Stepwise mutation of a nanobody against a nucleotidyltransferase domain protein

The target was a nucleotidyltransferase domain protein from Coriobacteriia, possibly a single domain of it: MGDTVVSLAQLEDELKRLVGKYHAQAAYLFGSYARSEAHPDSDLDVLIVGGPDFHAPNVFAIAEELHLRFQKPVDVYEIREIERESLFYGSVMRDRLRVAWSKTTPTASPPSGAWDLSSSLMCENTG

The starting nanobody, numbered sequentially along its chain, was: QVQLQESGGGLVQAGGSLRLSCAAAGRTSRIRYMGWFRQAPGKEREFVGTMRLRVGITYYADSVKGRFIISRDNAKNTVYLQMNSLKPEDTAVYYCAANLTLRPPNGPPDYWGQGTQVTVSS

Computed backbone of the complex, before any changes:
Amino acid sequence: MGDTVVSLAQLEDELKRLVGKYHAQAAYLFGSYARSEAHPDSDLDVLIVGGPDFHAPNVFAIAEELHLRFQKPVDVYEIREIERESLFYGSVMRDRLRVAWSKTTPTASPPSGAWDLSSSLMCENTG
Amino acid sequence: QVQLQESGGGLVQAGGSLRLSCAAAGRTSRIRYMGWFRQAPGKEREFVGTMRLRVGITYYADSVKGRFIISRDNAKNTVYLQMNSLKPEDTAVYYCAANLTLRPPNGPPDYWGQGTQVTVSS
Repeated sequence: MGDTVVSLAQLEDELKRLVGKYHAQAAYLFGSYARSEAHPDSDLDVLIVGGPDFHAPNVFAIAEELHLRFQKPVDVYEIREIERESLFYGSVMRDRLRVAWSKTTPTASPPSGAWDLSSSLMCENTG
Repeated sequence: QVQLQESGGGLVQAGGSLRLSCAAAGRTSRIRYMGWFRQAPGKEREFVGTMRLRVGITYYADSVKGRFIISRDNAKNTVYLQMNSLKPEDTAVYYCAANLTLRPPNGPPDYWGQGTQVTVSS
């Protein structure tokens, strides 16, 4: 037995703060924390739904804050950086449906032209 | 708990290509990024590029974007840096670097390799 597992209440509290600070729309857990299967060595796996006001590089700032606060390995994705046809995307979407308390209060409808996944947020490899 | 071993450095003419390799050993399951920094004589280490291993997304410094390509060996904990259209200003010691946490790609890594010299002659 090493360190403890971070409580869901602590994670919810911190993720609510970070969503507000970084202007995201929502944050969800996925992986072992979302499935109630976490052990002390488990990663904190977090999905951010950024929306129109979210600056994409802030996933790194969010990850750093979570790591500093909880001293756990952290992996943070913004939803648009995960390929929708991938097995990973499917797994994340299934798991996140089980993290009810990562919900944020709905705001007024976002402007039309929701976040565009075109090239500005994607890395490219060219051969 | 992680050891990084670079290979593939050498002398190449301007316009040429070179491929570097970095093999990771030890507790590699927690590596979030593997990538490359470089240090020219008299200068500070600068970020070159990195791969977010879980999903394969890559990030590059502007100075190398379009010329350098990071890839990995699916069967091993090895990443590669394919360097094309090399210029004399690419001359540097190239260091493999690994991060166990998700931090800005150009920030300090958790582990460094020993470095491999790349010299681009005009």

All structures and outcomes here were computed, not measured, so even plausible effects on binding are only predictions.

The first step was R54→D in the binder's CDR2, where the arginine formed salt bridges with target D45 and D75 and packed against F88. The variant was inferior to the starting design by the score. It could not be placed reliably on the target, probably because a negative charge now faced two aspartates.

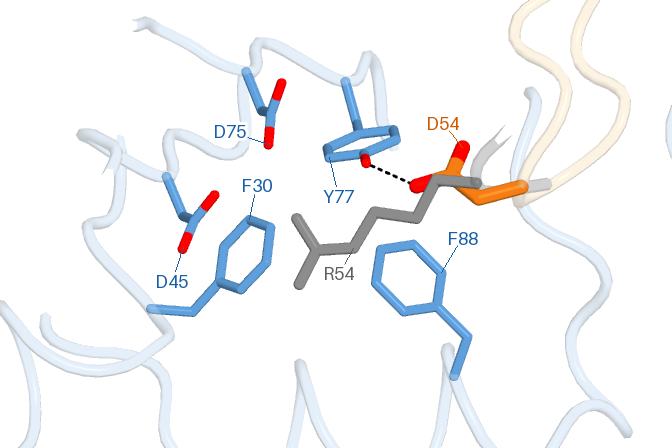
R54→D near target D45, D75, Y77 and F88, with the old side chain gray, the new one orange and the target's residues blue. Each close-up shows one of several predicted models, with close polar atoms joined by dashes; the text goes by what most predictions agree on, which may be fewer bonds.

Step 2 tried V55→Y on the neighboring CDR2 residue, which rested against target Y77 and F88. By the score, the two designs were about level, and valine stayed. Tyrosine reached the same two rings, but the binder shifted, and its R30 lost the bonds to target D41 and D43. The larger side chain had apparently been accommodated without finding a new partner.

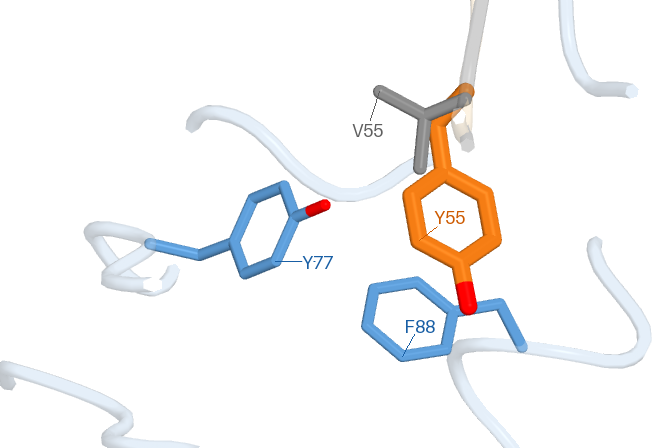
V55→Y with target Y77 and F88.

Step 3 moved to CDR1 with R30→S. This arginine lay against target D41, hydrogen-bonded to its backbone and made a salt bridge with D43. The score was essentially unchanged, and the mutation was not kept. Serine made no lasting contact and the binder moved, suggesting that R30's bonds were dispensable in this design.

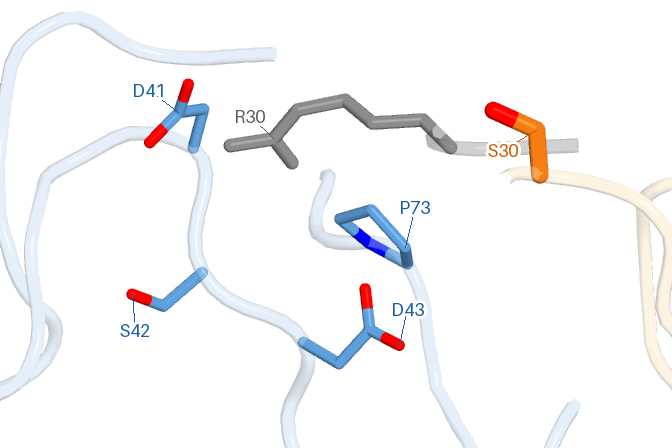
R30→S with target D41, S42, D43 and P73.

In step 4, R54→L replaced the arginine that bridged target D45 and D75 and touched F88. This design scored as inferior to the start. No dependable binding arrangement emerged. Leucine is uncharged, so the problem in step 1 was probably more than repulsion: the site seemed to need the positive charge itself.

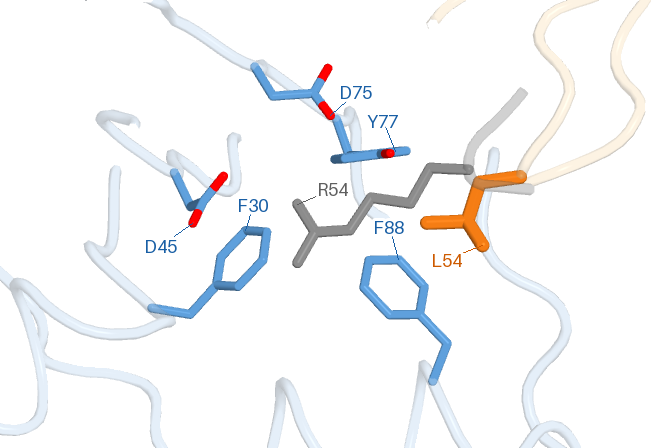
R54→L with target D45, D75, Y77 and F88.

Step 5 made R103→Y in CDR3, where the arginine only grazed target F60. The result was far superior by the score and became the best design so far. Tyrosine also just brushed F60, but the binder settled differently, and its V55 gained contact with target I82. The local contacts did not explain so large a gain, which may have come from the repositioning.

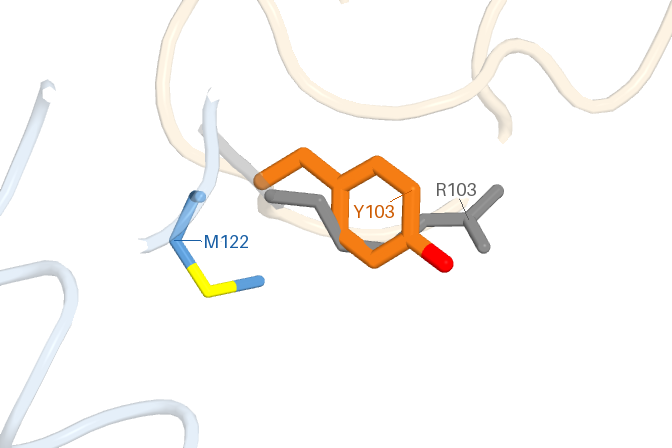
R103→Y near target M122, with the old binder laid onto the new pose.

Step 6 introduced V55→I into that design, whose valine sat among target Y77, E81, I82 and F88. The score rated it far inferior. Isoleucine kept only Y77 and F88, and in the shifted complex the binder's R54 lost its salt bridge to target D45, although binder Y33 gained contact with target F60. With the valine now closely surrounded, even one extra carbon may have been too much.

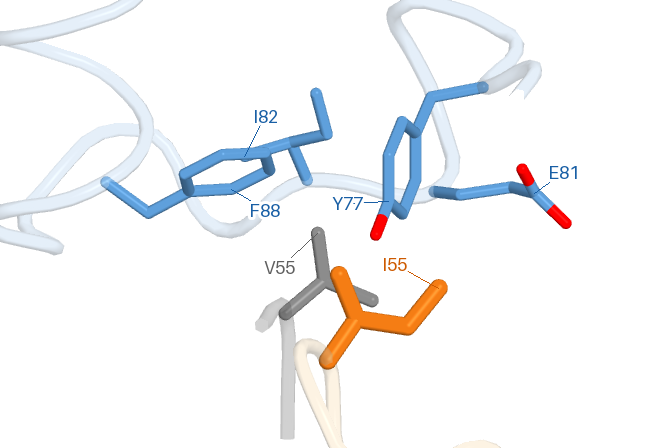
V55→I with target Y77, E81, I82 and F88.

Step 7 was R32→K in CDR1, at an arginine that formed salt bridges with both target D43 and D75. Against the best design so far, it was far inferior by the score. Lysine kept the D43 bridge and still touched D75, but no longer paired with its charge, and binder V55 slipped off target I82. Arginine's broad guanidinium group can probably span two carboxylates here in a way that lysine's single amino group cannot.

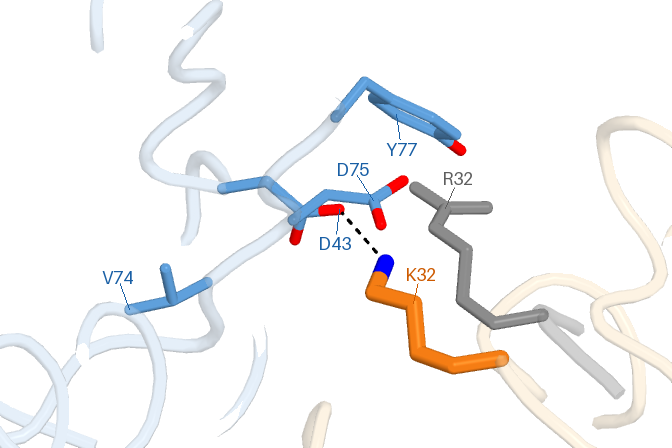
R32→K with target D43, V74, D75 and Y77.

Step 8 tested R30→Y, replacing the binder's links to the backbone of target D41 and the side chain of D43. The variant proved far inferior by the score. The prediction gave no trustworthy complex. Since serine had been tolerated earlier, a bulky ring may have fitted poorly beside this acidic loop, or the salt bridge may have mattered more after step 5.

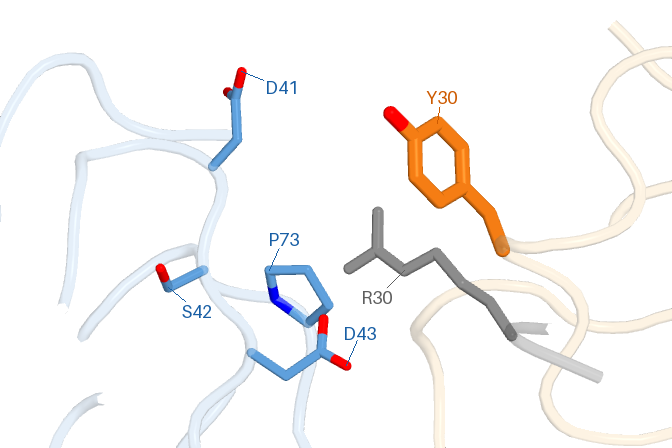
R30→Y with target D41, S42, D43 and P73.

In step 9, L102→F altered a CDR3 leucine that packed against target F60, A63 and V76. It scored about the same as the best design so far and was set aside. As the binder shifted, phenylalanine met A63 and E64, and its backbone hydrogen-bonded to that of target V74. One set of contacts seemed to have been traded for another of similar worth.

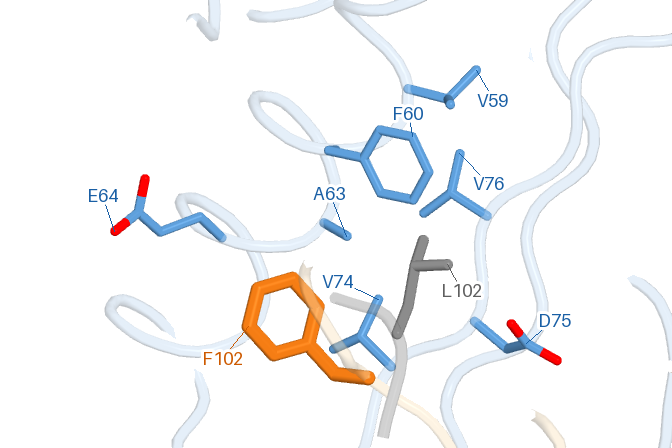
L102→F with target V59, F60, A63, E64, V74 and V76.

Step 10 put L102→P at the same position, again replacing the leucine on target F60, A63 and V76. This variant was superior by the score and was carried forward with Y103. The binder moved, and proline made only a glancing contact with F60, so its own packing did not account for the gain. Proline restricts the backbone, and it may have held CDR3 in a shape that suited the neighboring residues.

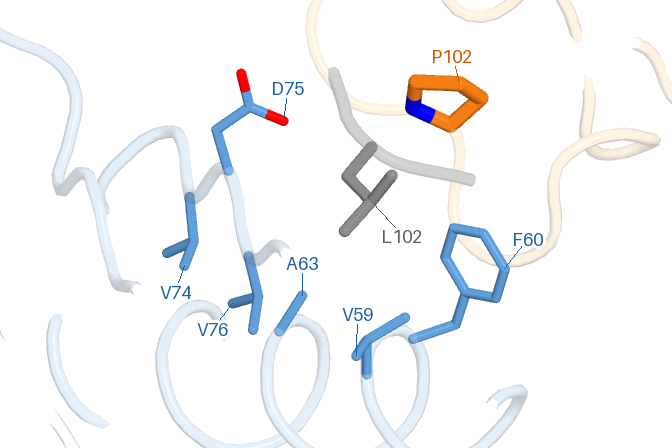
L102→P with target V59, F60, A63 and V76.

Step 11 was the reversion Y103→R, at a tyrosine that by then rested on target A63. The score found it inferior, so tyrosine remained. The binder shifted again, leaving arginine scarcely in touch with F60. Tyrosine had now been favored with either leucine or proline before it, perhaps because a ring sat better against this nonpolar part of the target helix.

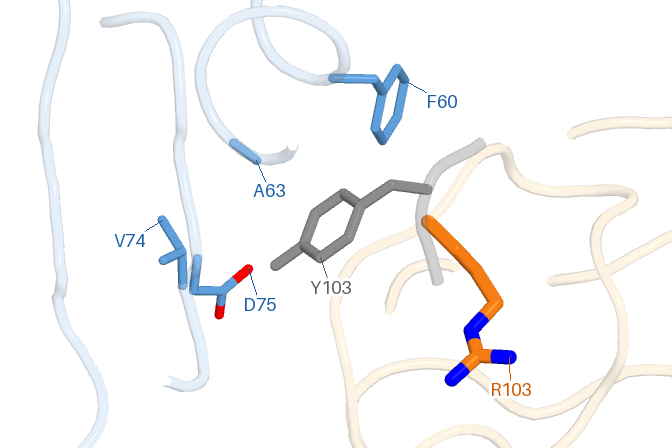
Y103→R with target F60, A63, V74 and D75.

Step 12 applied V55→Y to the design carrying P102 and Y103, in which the valine contacted target Y77, I82 and F88. This time the mutation was far inferior by the score. No reliable placement was found. The contrast with step 2 suggested that once position 55 had nestled against I82, room for a larger side chain was gone. A mutation's effect can depend on the design that receives it.

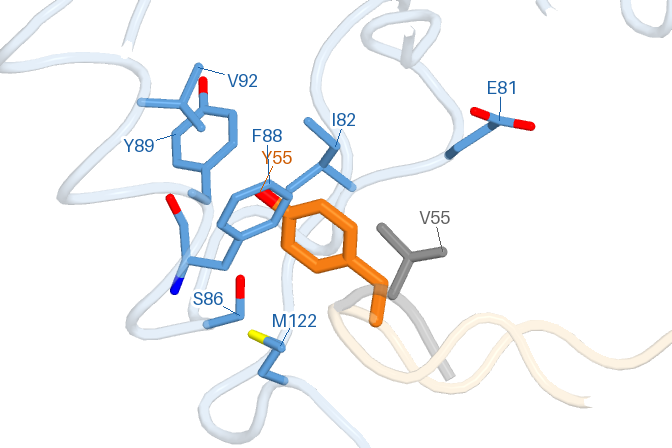
V55→Y near target E81, I82, F88 and Y89, with the variant laid onto the earlier design's pose.

Step 13 made P104→Y, changing a CDR3 proline that no longer had any consistent contact with the target. By the score the variant was superior, and it took over as the best design so far. With some movement of the binder, tyrosine packed against target F60 and E64 and hydrogen-bonded to E64. Its nonpolar ring and polar hydroxyl probably suited a helix face that offered both an aromatic and an acidic side chain.

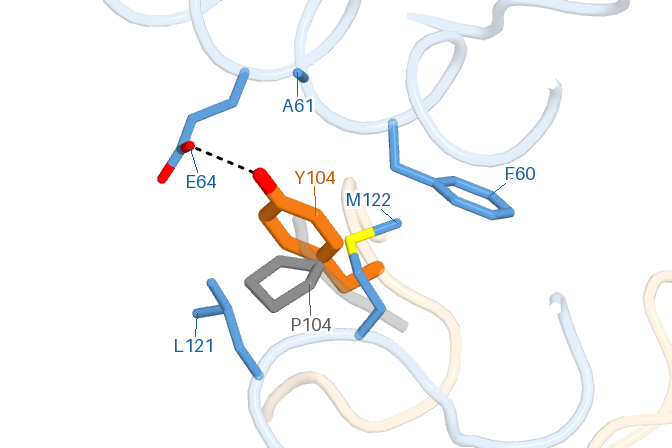
P104→Y with target F60, A61 and E64.

Step 14 was I57→K in CDR2, where isoleucine leaned on target E81. The design came out inferior by the score. Lysine formed neither a salt bridge nor any other stable contact, while the binder shifted and its V55 picked up E81. A nearby acid did not guarantee an ion pair, and isoleucine's packing was apparently more useful than a flexible charge.

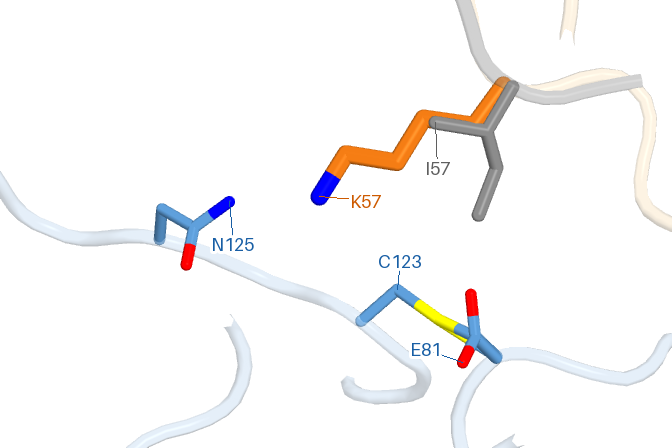
I57→K with target E81, C123 and N125.

Step 15 tried R30→H, at an arginine whose remaining contact was the salt bridge to target D43. The score judged this variant inferior. Histidine had no persistent partner, and binder Y59 exchanged target F60 for M122. Shorter and mostly uncharged, histidine probably could not replace the bridge, which may have counted for more here than in the starting design.

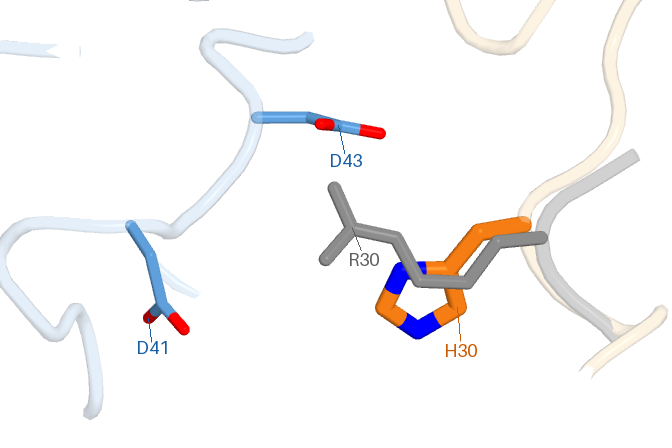
R30→H with target D41 and D43.

Step 16 was R52→K in CDR2. This arginine made salt bridges with target D75 and E81, hydrogen-bonded to the backbone of V76 and packed against Y77. The lysine variant was far inferior by the score. It kept all of these except the D75 bridge, and as the binder shifted, its V55 gained contact with E81. As at position 32, conserving the charge was not enough, probably because lysine could not serve two acids at once.

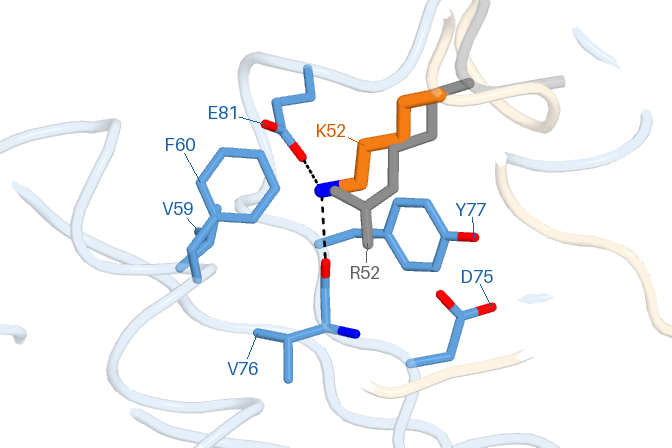
R52→K with target D75, V76, Y77 and E81.

The best design overall came from step 13 and carried L102→P + R103→Y + P104→Y. It was far superior to the start by the score, with a confidently predicted interface.

Its sequence was: QVQLQESGGGLVQAGGSLRLSCAAAGRTSRIRYMGWFRQAPGKEREFVGTMRLRVGITYYADSVKGRFIISRDNAKNTVYLQMNSLKPEDTAVYYCAANLTPYYPNGPPDYWGQGTQVTVSS

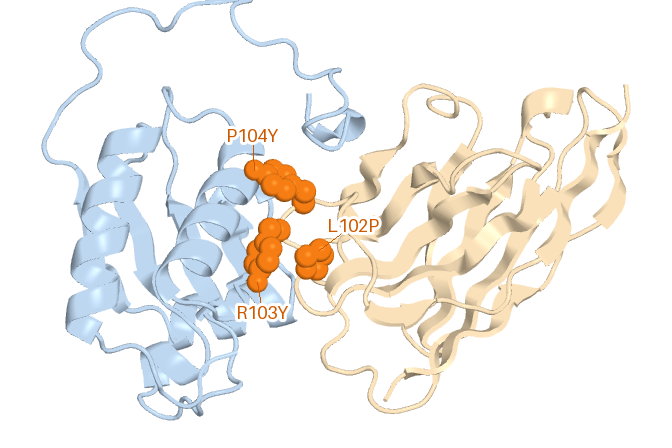
The whole final complex, with the target pale blue, the binder pale orange and the side chains that differ from the start as orange spheres.

The predictions favored a binder that met this target's acidic patch with arginines. In the final model, binder R32, R52 and R54 all paired with target D75, and each held a second acid: D43, E81 and D45, respectively. Binder R30 added another bridge to D43 and was best retained, although serine had been tolerated early on. Beside these charges, the predictions preferred the compact V55 against target Y77, I82 and F88, and the nonpolar I57 against E81.

In CDR3 they favored proline at 102, presumably for loop shape, followed by two tyrosines. In the final model, binder Y103 packed against target A63, E64, H67 and V74 and hydrogen-bonded to H67 and the backbone of K72. Binder Y104 engaged target F60 and E64, with the untested Y59 and P105 also resting on F60. The choices to avoid, on these predictions, were lysine at 32, 52 or 57, aspartate or leucine at 54, tyrosine or histidine at 30, arginine at 103, and larger side chains at 55 once it lay against target I82.